The starting design is a 64-residue minibinder that lays its first helix across the target, a DUF2141 domain-containing protein. The structures and all effects on binding described here come from prediction, so treat them as plausible estimates that have not been measured.

Target sequence: MGLGAGLALPARAASLQLNFPDLKPVGQIAWAIHSDAAAWARRGPPLRSGVARVGSPVVVDLPAGQYGVMAYHDRNSDLKLNTLPIGLPTEPYGFSNNSRGRFGPPSWEAARFTLPAEGLQQSIRLR

Starting design: QNRPPRTPARRISILRRKMDLLGAKRLTREIKRRAGGDSEVSRLADELIRRLDRMLEEVERESQ

Backbone model:
Amino acid sequence: MGLGAGLALPARAASLQLNFPDLKPVGQIAWAIHSDAAAWARRGPPLRSGVARVGSPVVVDLPAGQYGVMAYHDRNSDLKLNTLPIGLPTEPYGFSNNSRGRFGPPSWEAARFTLPAEGLQQSIRLR
Amino acid sequence: QNRPPRTPARRISILRRKMDLLGAKRLTREIKRRAGGDSEVSRLADELIRRLDRMLEEVERESQ
């Protein structure tokens, strides 16, 4: 009694909607979703990634579980380094739970959230 | 040119590295400020800042 190959796929996925409010309508939003604390800490490969138009939500179907999100506003593809004093503006970026690290990105524990089976919306402010 | 393609994942990885280096630079400046003019701390902090700036330049070249 063999099982079909389709039985390896999840029967249901939960809907995650990410909103990035209050941005100038230029460029794009680059985003990444992690499900792995080690990959989060070491800049490892994300589970999902993509771009979105400013003002458009990102909608992703994922199994219920734990996730972390990082995104930035790539306003005109200007990734040039800014050597100005601490606290001066760079390209806006943000993380799930609107978490931020004091001297770098937030920890997995600060950024992770539970995506329940019924879905979740989260607004992430990029600064 | 044989550079890796620009994908959202690669761009985010580059940005994450940049943020780590800028965070280290911020921390180094804070340590220097709190040391209150100690000349050895200031010299080591300035040297580390110059090294971090070189690493940031390398990250910027990678982002091209």

At one end of the helix, binder P8 and A9 rest on target G50, V51 and P46. In the middle, binder I12, L15 and M19 cover a hydrophobic stretch of the target's strands, including W31, M70, Y72, Y93 and F95. Farther along, binder R26 and L27 meet target F103 in a loop. Polar contacts include a hydrogen bond from binder R11 to target Y72, another from binder R16 to the backbone of target W40, and a salt bridge between binder D20 and target R43. Every replacement below is in the binder, and each variant is compared with the baseline, the best design up to that point.

L15R underperforms the starting design in silico. The leucine packs against target M70, Y72 and Y93, whereas the arginine variant has no reliable placement on the target. A likely reason is that covering a charged group with methionine and aromatic side chains costs it water without supplying an opposite charge.

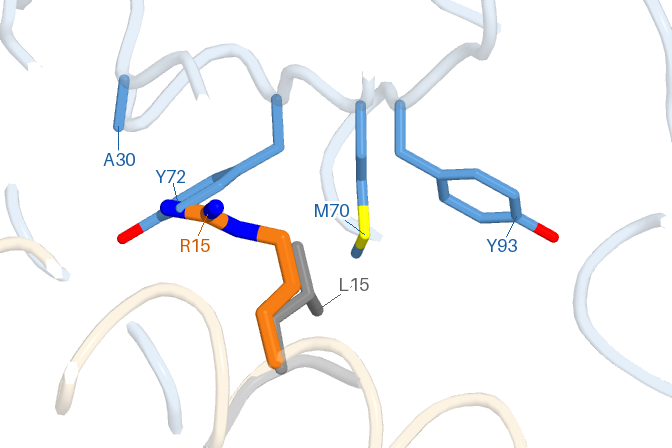
L15R laid onto the earlier design's pose, with the old side chain in gray, the new one in orange and target A30, M70, Y72 and Y93 in blue. Each close-up shows one of several predicted models, with close polar atoms joined by dashes; the text goes by what most predictions agree on, which may be fewer bonds.

A9V is predicted to diminish binding. Alanine touches target P46 with just a methyl group, and with valine the binding arrangement becomes uncertain. Valine branches right next to the backbone, which may be awkward where the helix runs close to the target.

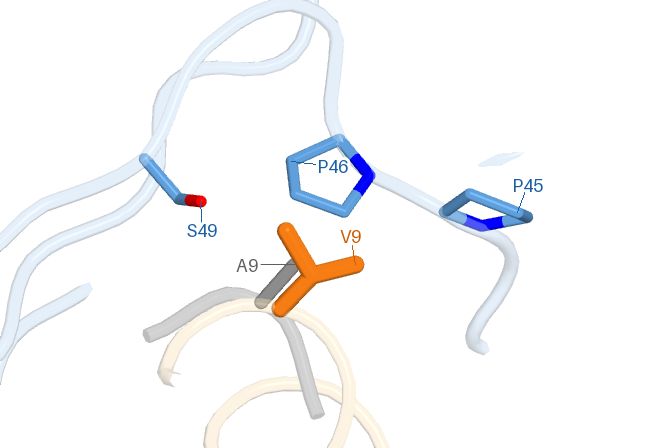
A9V beside target P45, P46 and S49.

P8F is predicted to be harmful. The compact proline ring lies against target G50 and V51, and no dependable pose emerges with phenylalanine. Proline is well suited to the first turn of a helix, so the replacement may disturb both the local backbone and the fit against this strand.

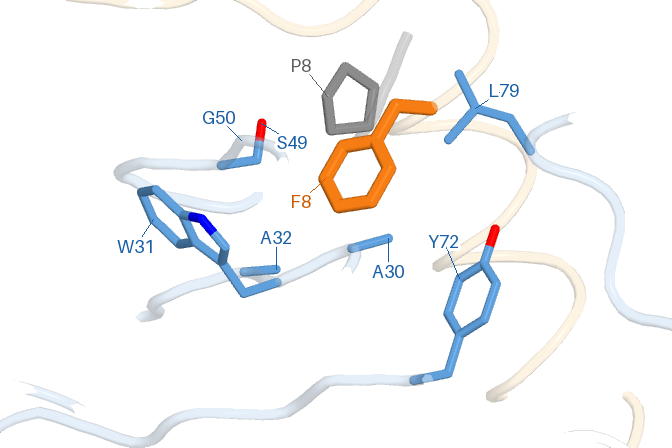
P8F with nearby target residues, including W31, S49, G50, Y72 and L79.

With A9W, the design underperforms in silico. An indole offers far more hydrophobic surface than the methyl that meets target P46, but the prediction cannot settle on a complex. Taken with valine, this suggests there is little room for a side chain here.

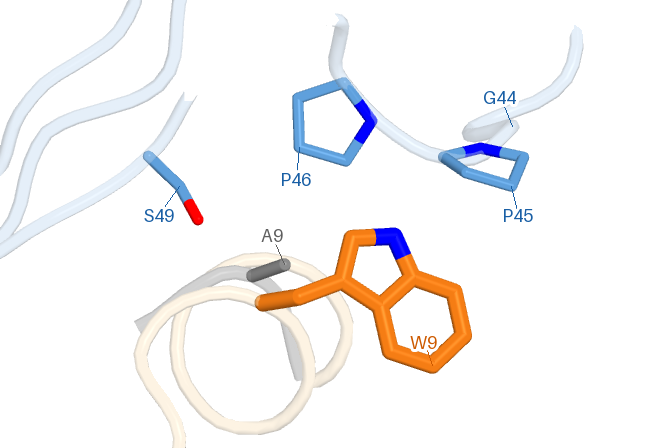
A9W next to target G44, P45, P46 and S49.

The pair A9H/K18P is expected to diminish binding. The original residues touch target P46 and L81, respectively, and the variant's position on the target is unclear. Histidine adds bulk at position 9, while a mid-helix proline removes a backbone NH and tends to cause a kink. Either could be responsible.

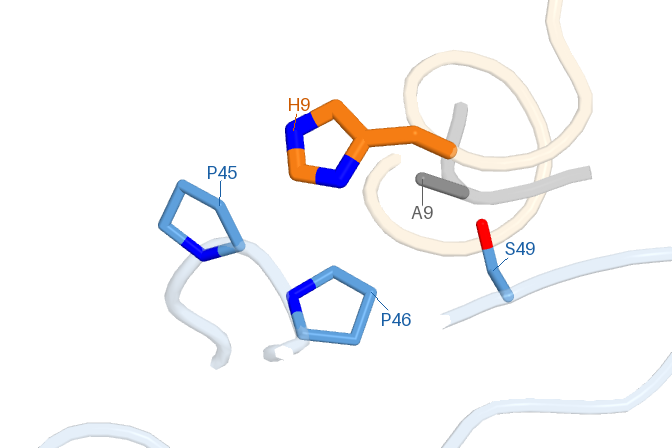
A9H, from the A9H/K18P variant, with target P45, P46 and S49.

P8T also underperforms in silico. Threonine is much nearer to proline in size than phenylalanine is, yet it gives no trustworthy pose in which to look for the contacts with target G50 and V51. Size alone is therefore an unlikely explanation, and the shape or rigidity of the proline ring may matter.

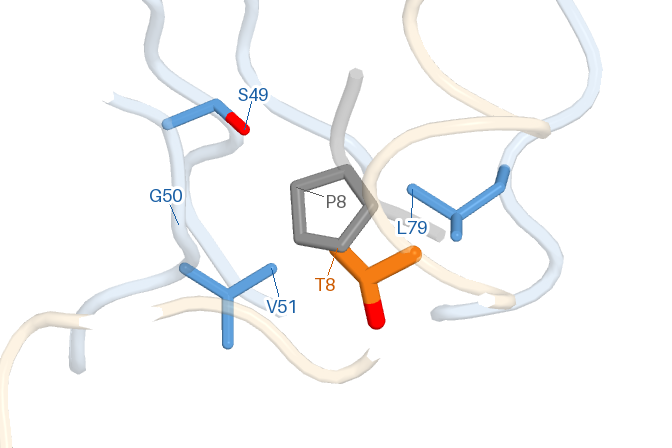
P8T among target S49, G50, V51 and L79.

R17D is predicted to be harmful. Binder R17 packs against target R43, so an acid might seem the more natural partner, but the aspartate variant does not dock convincingly. Aspartate may be too short to reproduce that packing, and it is a poorer helix former. Opposite charges do not guarantee a useful salt bridge.

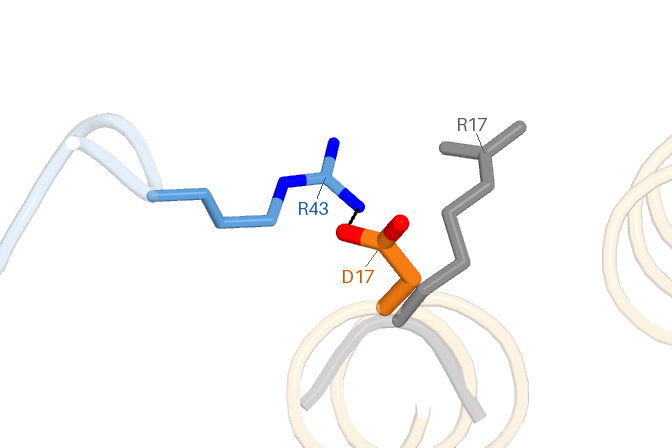
R17D alongside target R43.

L15A is predicted to diminish binding. Alanine removes most of the side chain that covers target M70, Y72 and Y93, and the modelled complex becomes unreliable. Since this replacement adds no charge and suits a helix, the simplest inference is that leucine's hydrophobic bulk is needed to fill the space.

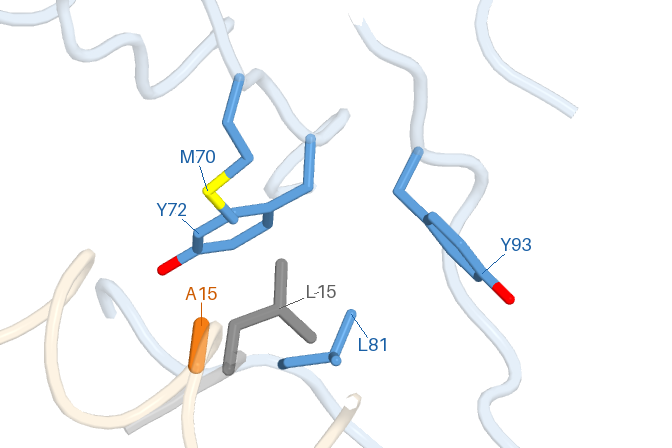
L15A facing target M70, Y72, L81 and Y93.

Together, K18R/K25E underperform the baseline in silico. Binder K18 leans on target L81, while binder K25 makes no consistent contact with the target. The variant has no well-defined pose, and the old contacts do not explain why. Both the new side-chain shape at 18 and the charge reversal at 25 remain suspects.

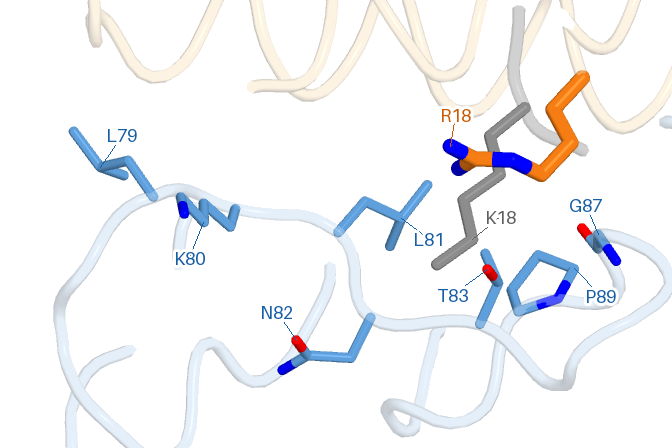
K18R, from the K18R/K25E variant, near target residues including L79, K80, L81, T83 and P89.

For M19E/R26M, the predicted effect is harmful. Binder M19 packs on target Y93, F95 and P105, and binder R26 lies against target F103 while hydrogen bonding to the backbone of target R102. The variant cannot be placed with confidence. Glutamate would bring a charge onto a hydrophobic patch and methionine cannot donate arginine's hydrogen bond, so both replacements are plausible causes.

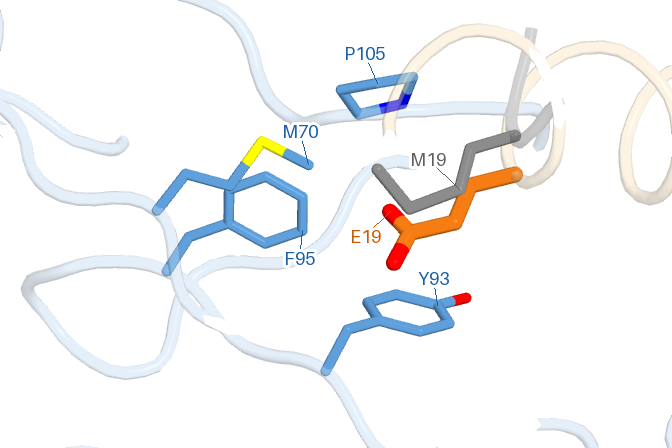
M19E, from the double variant laid onto the earlier design's pose, with target M70, Y93, F95 and P105.

I12M is predicted to be harmless, performing about as well as the baseline. Isoleucine contacts target W31, A32, M70 and Y72. Methionine keeps W31, M70 and Y72 but trades A32 for A30 and A71. This patch seems to accept either hydrophobic shape, and with no clear gain, I12 stays.

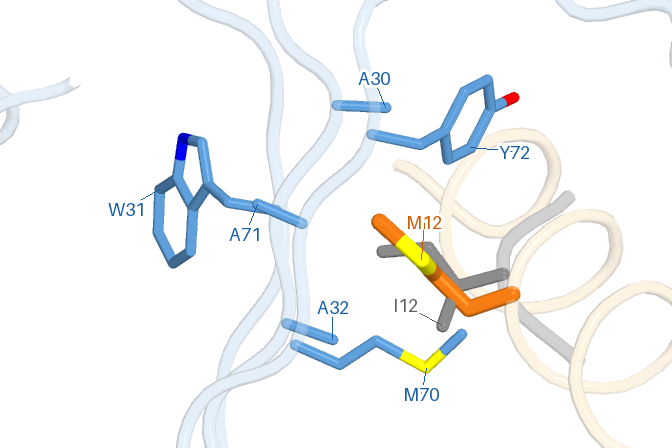
I12M against target A30, W31, A32, M70, A71 and Y72.

L27E underperforms in silico. Leucine packs on target F103, and with glutamate the binder's placement is in doubt. A carboxylate is presumably a poor substitute for a hydrocarbon against that ring, even at the edge of the interface.

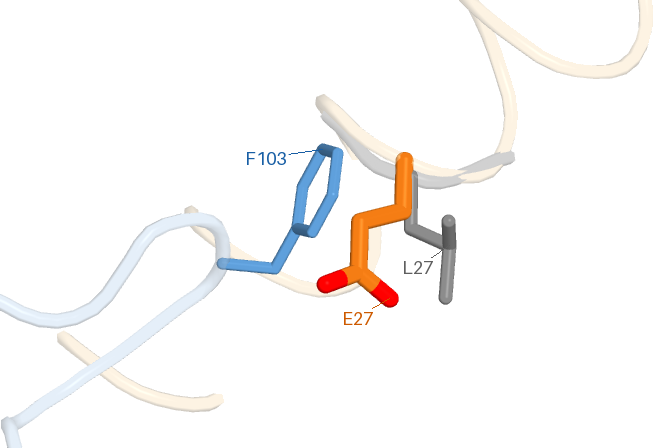
L27E laid onto the earlier design's pose, next to target F103.

L27V is likewise predicted to diminish binding. It keeps the residue facing target F103 hydrophobic, yet yields no credible pose. Valine is shorter than leucine and less favorable in a helix, so this position may need reach and helical preference as well as nonpolar character.

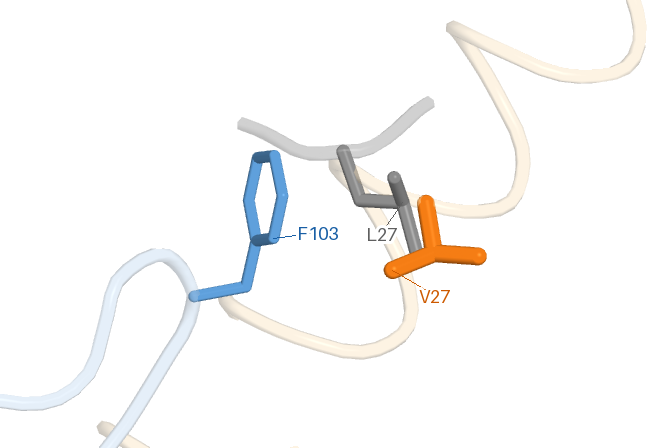
L27V beside target F103.

A9G outperforms the baseline in silico. The methyl contact with target P46 gives way to a backbone hydrogen bond with target S49. Elsewhere, binder P8 picks up target L79, binder I14 meets target L81, and binder S13 hydrogen bonds to the backbone of target G44, although binder R11 loses its hydrogen bond to target Y72. Glycine usually costs some helix stability, but here it appears to let the helix settle closer, consistent with the results for larger residues. A9G becomes the baseline.

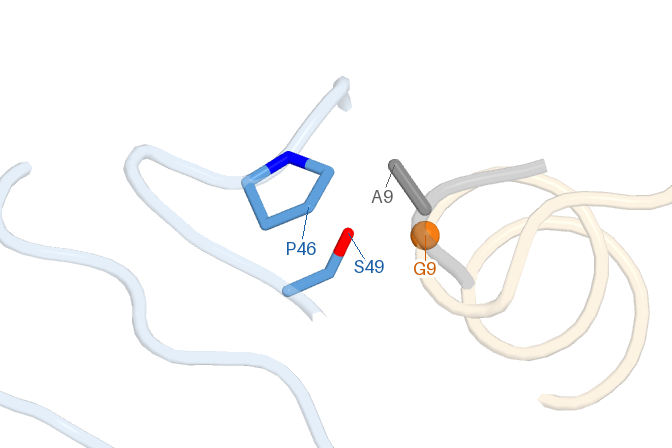
A9G with target P46 and S49.

On that background, M19L/G23E is predicted to diminish binding sharply. Binder M19 covers target Y93, F95 and P105, while binder G23 only grazes target F103 and G104. No dependable complex is found for the variant. Branched leucine may fit less well than flexible methionine, or glutamate may crowd the target loop where glycine leaves room, and this variant cannot separate the two.

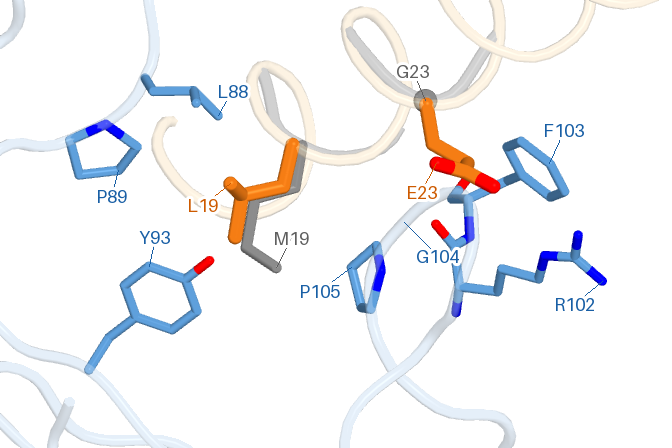
M19L/G23E laid onto the earlier design's pose, with target residues including Y93, F103, G104 and P105.

R11Q is predicted to boost binding. Glutamine does what arginine does in the current baseline, packing on target Y72 and L79 and hydrogen bonding to the L79 backbone. Elsewhere, binder R34 is no longer close to the like-charged target R102, but binder R16 now sits near target R43, and binder D20 loses its packing on R43. These mixed changes do not clearly explain the gain, though a shorter, neutral donor seems sufficient at position 11. The baseline is now A9G/R11Q.

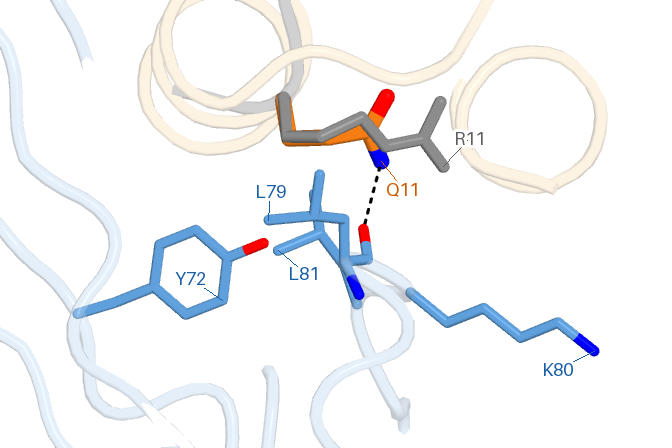
R11Q near target Y72, L79, K80 and L81.

G9L underperforms this baseline by a wide margin in silico. With glycine, the binder backbone hydrogen bonds to target S49, and with leucine there is no secure pose. Leucine is the better helix former, so the likely problem is a side chain obstructing the close approach.

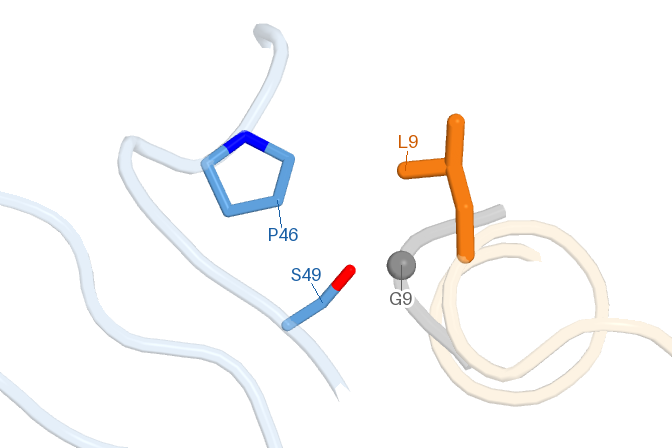
G9L beside target P46 and S49.

The combination I12T/L15F is predicted to be harmful. At position 12, threonine keeps target W31, A32 and Y72 and gains A30, but loses M70. At position 15, phenylalanine keeps target M70, Y72 and L81 and exchanges P89 for Y93. Binder P8, D20 and E30 gain packing on target S49, P105 and F103, respectively. However, binder Q11 loses both target Y72 and its hydrogen bond to target L79, and binder S13 loses a hydrogen bond to the backbone of target R43. A smaller, polar residue beside a larger ring may shift the helix off these bonds, but neither replacement can be blamed alone.

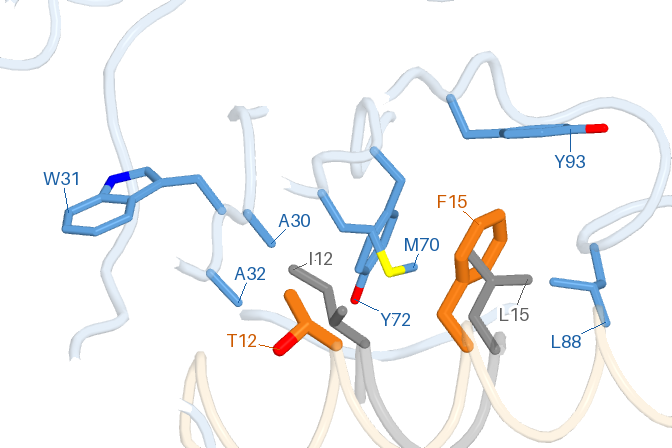
I12T/L15F with target residues including W31, A32, M70, Y72 and Y93.

R16M/L22D is predicted to boost binding substantially. Methionine retains arginine's packing on target W40, R43, M70 and P105, giving up the hydrogen bond to the W40 backbone but also removing a positive charge from beside R43. Binder L22 touches target G87 and L88, whereas aspartate makes no lasting contact, and binder K18 loses a hydrogen bond to target T83. Keeping the packing while relieving repulsion is an attractive explanation, but aspartate may also contribute, for instance by offsetting the binder's many positive charges. Both replacements are carried forward, and their separate effects are unknown.

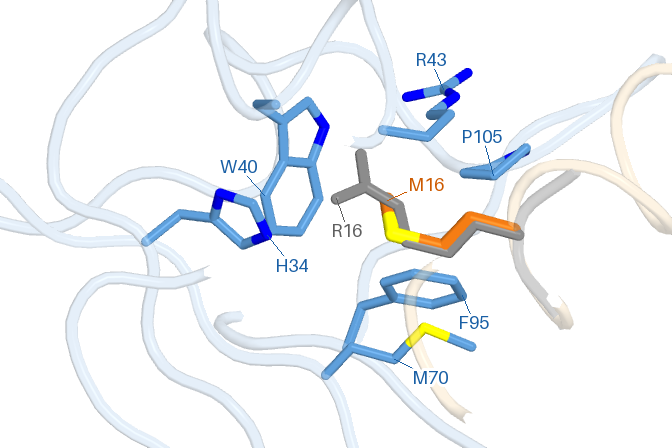
R16M, from the R16M/L22D variant, among target H34, W40, R43, M70, F95 and P105.

The best design overall is A9G/R11Q/R16M/L22D, which far outperforms the starting design in silico and has a confidently predicted interface.

Final design: QNRPPRTPGRQISILMRKMDLDGAKRLTREIKRRAGGDSEVSRLADELIRRLDRMLEEVERESQ

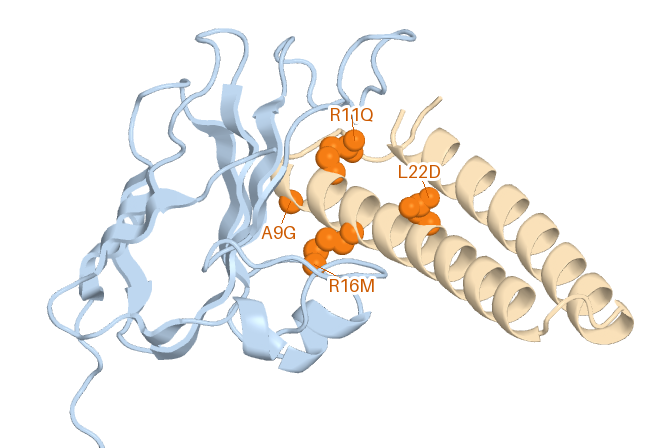
The whole final complex, with the target in pale blue, the binder in pale orange and the side chains that differ from the start as orange spheres.

For this target, the predictions favor a helix with a hydrophobic center at binder positions 12, 15, 16 and 19, covering target W31, W40, M70, Y72, Y93, F95 and P105. Isoleucine or methionine suits 12, and leucine is preferred at 15. Methionine is favored at 16 and 19, although both positions are tested only in paired replacements, including the one that introduces M16 together with D22.

Toward the start of the helix, the predictions favor proline at 8, glycine at 9 for a close approach to target S49, and glutamine at 11 as a neutral donor to the backbone of target L79. Binder S13 bonds to the backbone of target R43 and G44, binder R17 and D20 engage R43, and binder I14 and K18 rest on target L81. At the other end, the favored design keeps R26 bonded to the backbone of target R102 and L27 against target F103.

The predictions argue against bulk at 9, a charge or a cavity at 15, aspartate at 17, and a shorter or acidic residue at 27. More tentatively, they also discourage a positive charge at 16 beside target R43, a charge at 19, a large side chain at 23 and proline in the middle of the helix.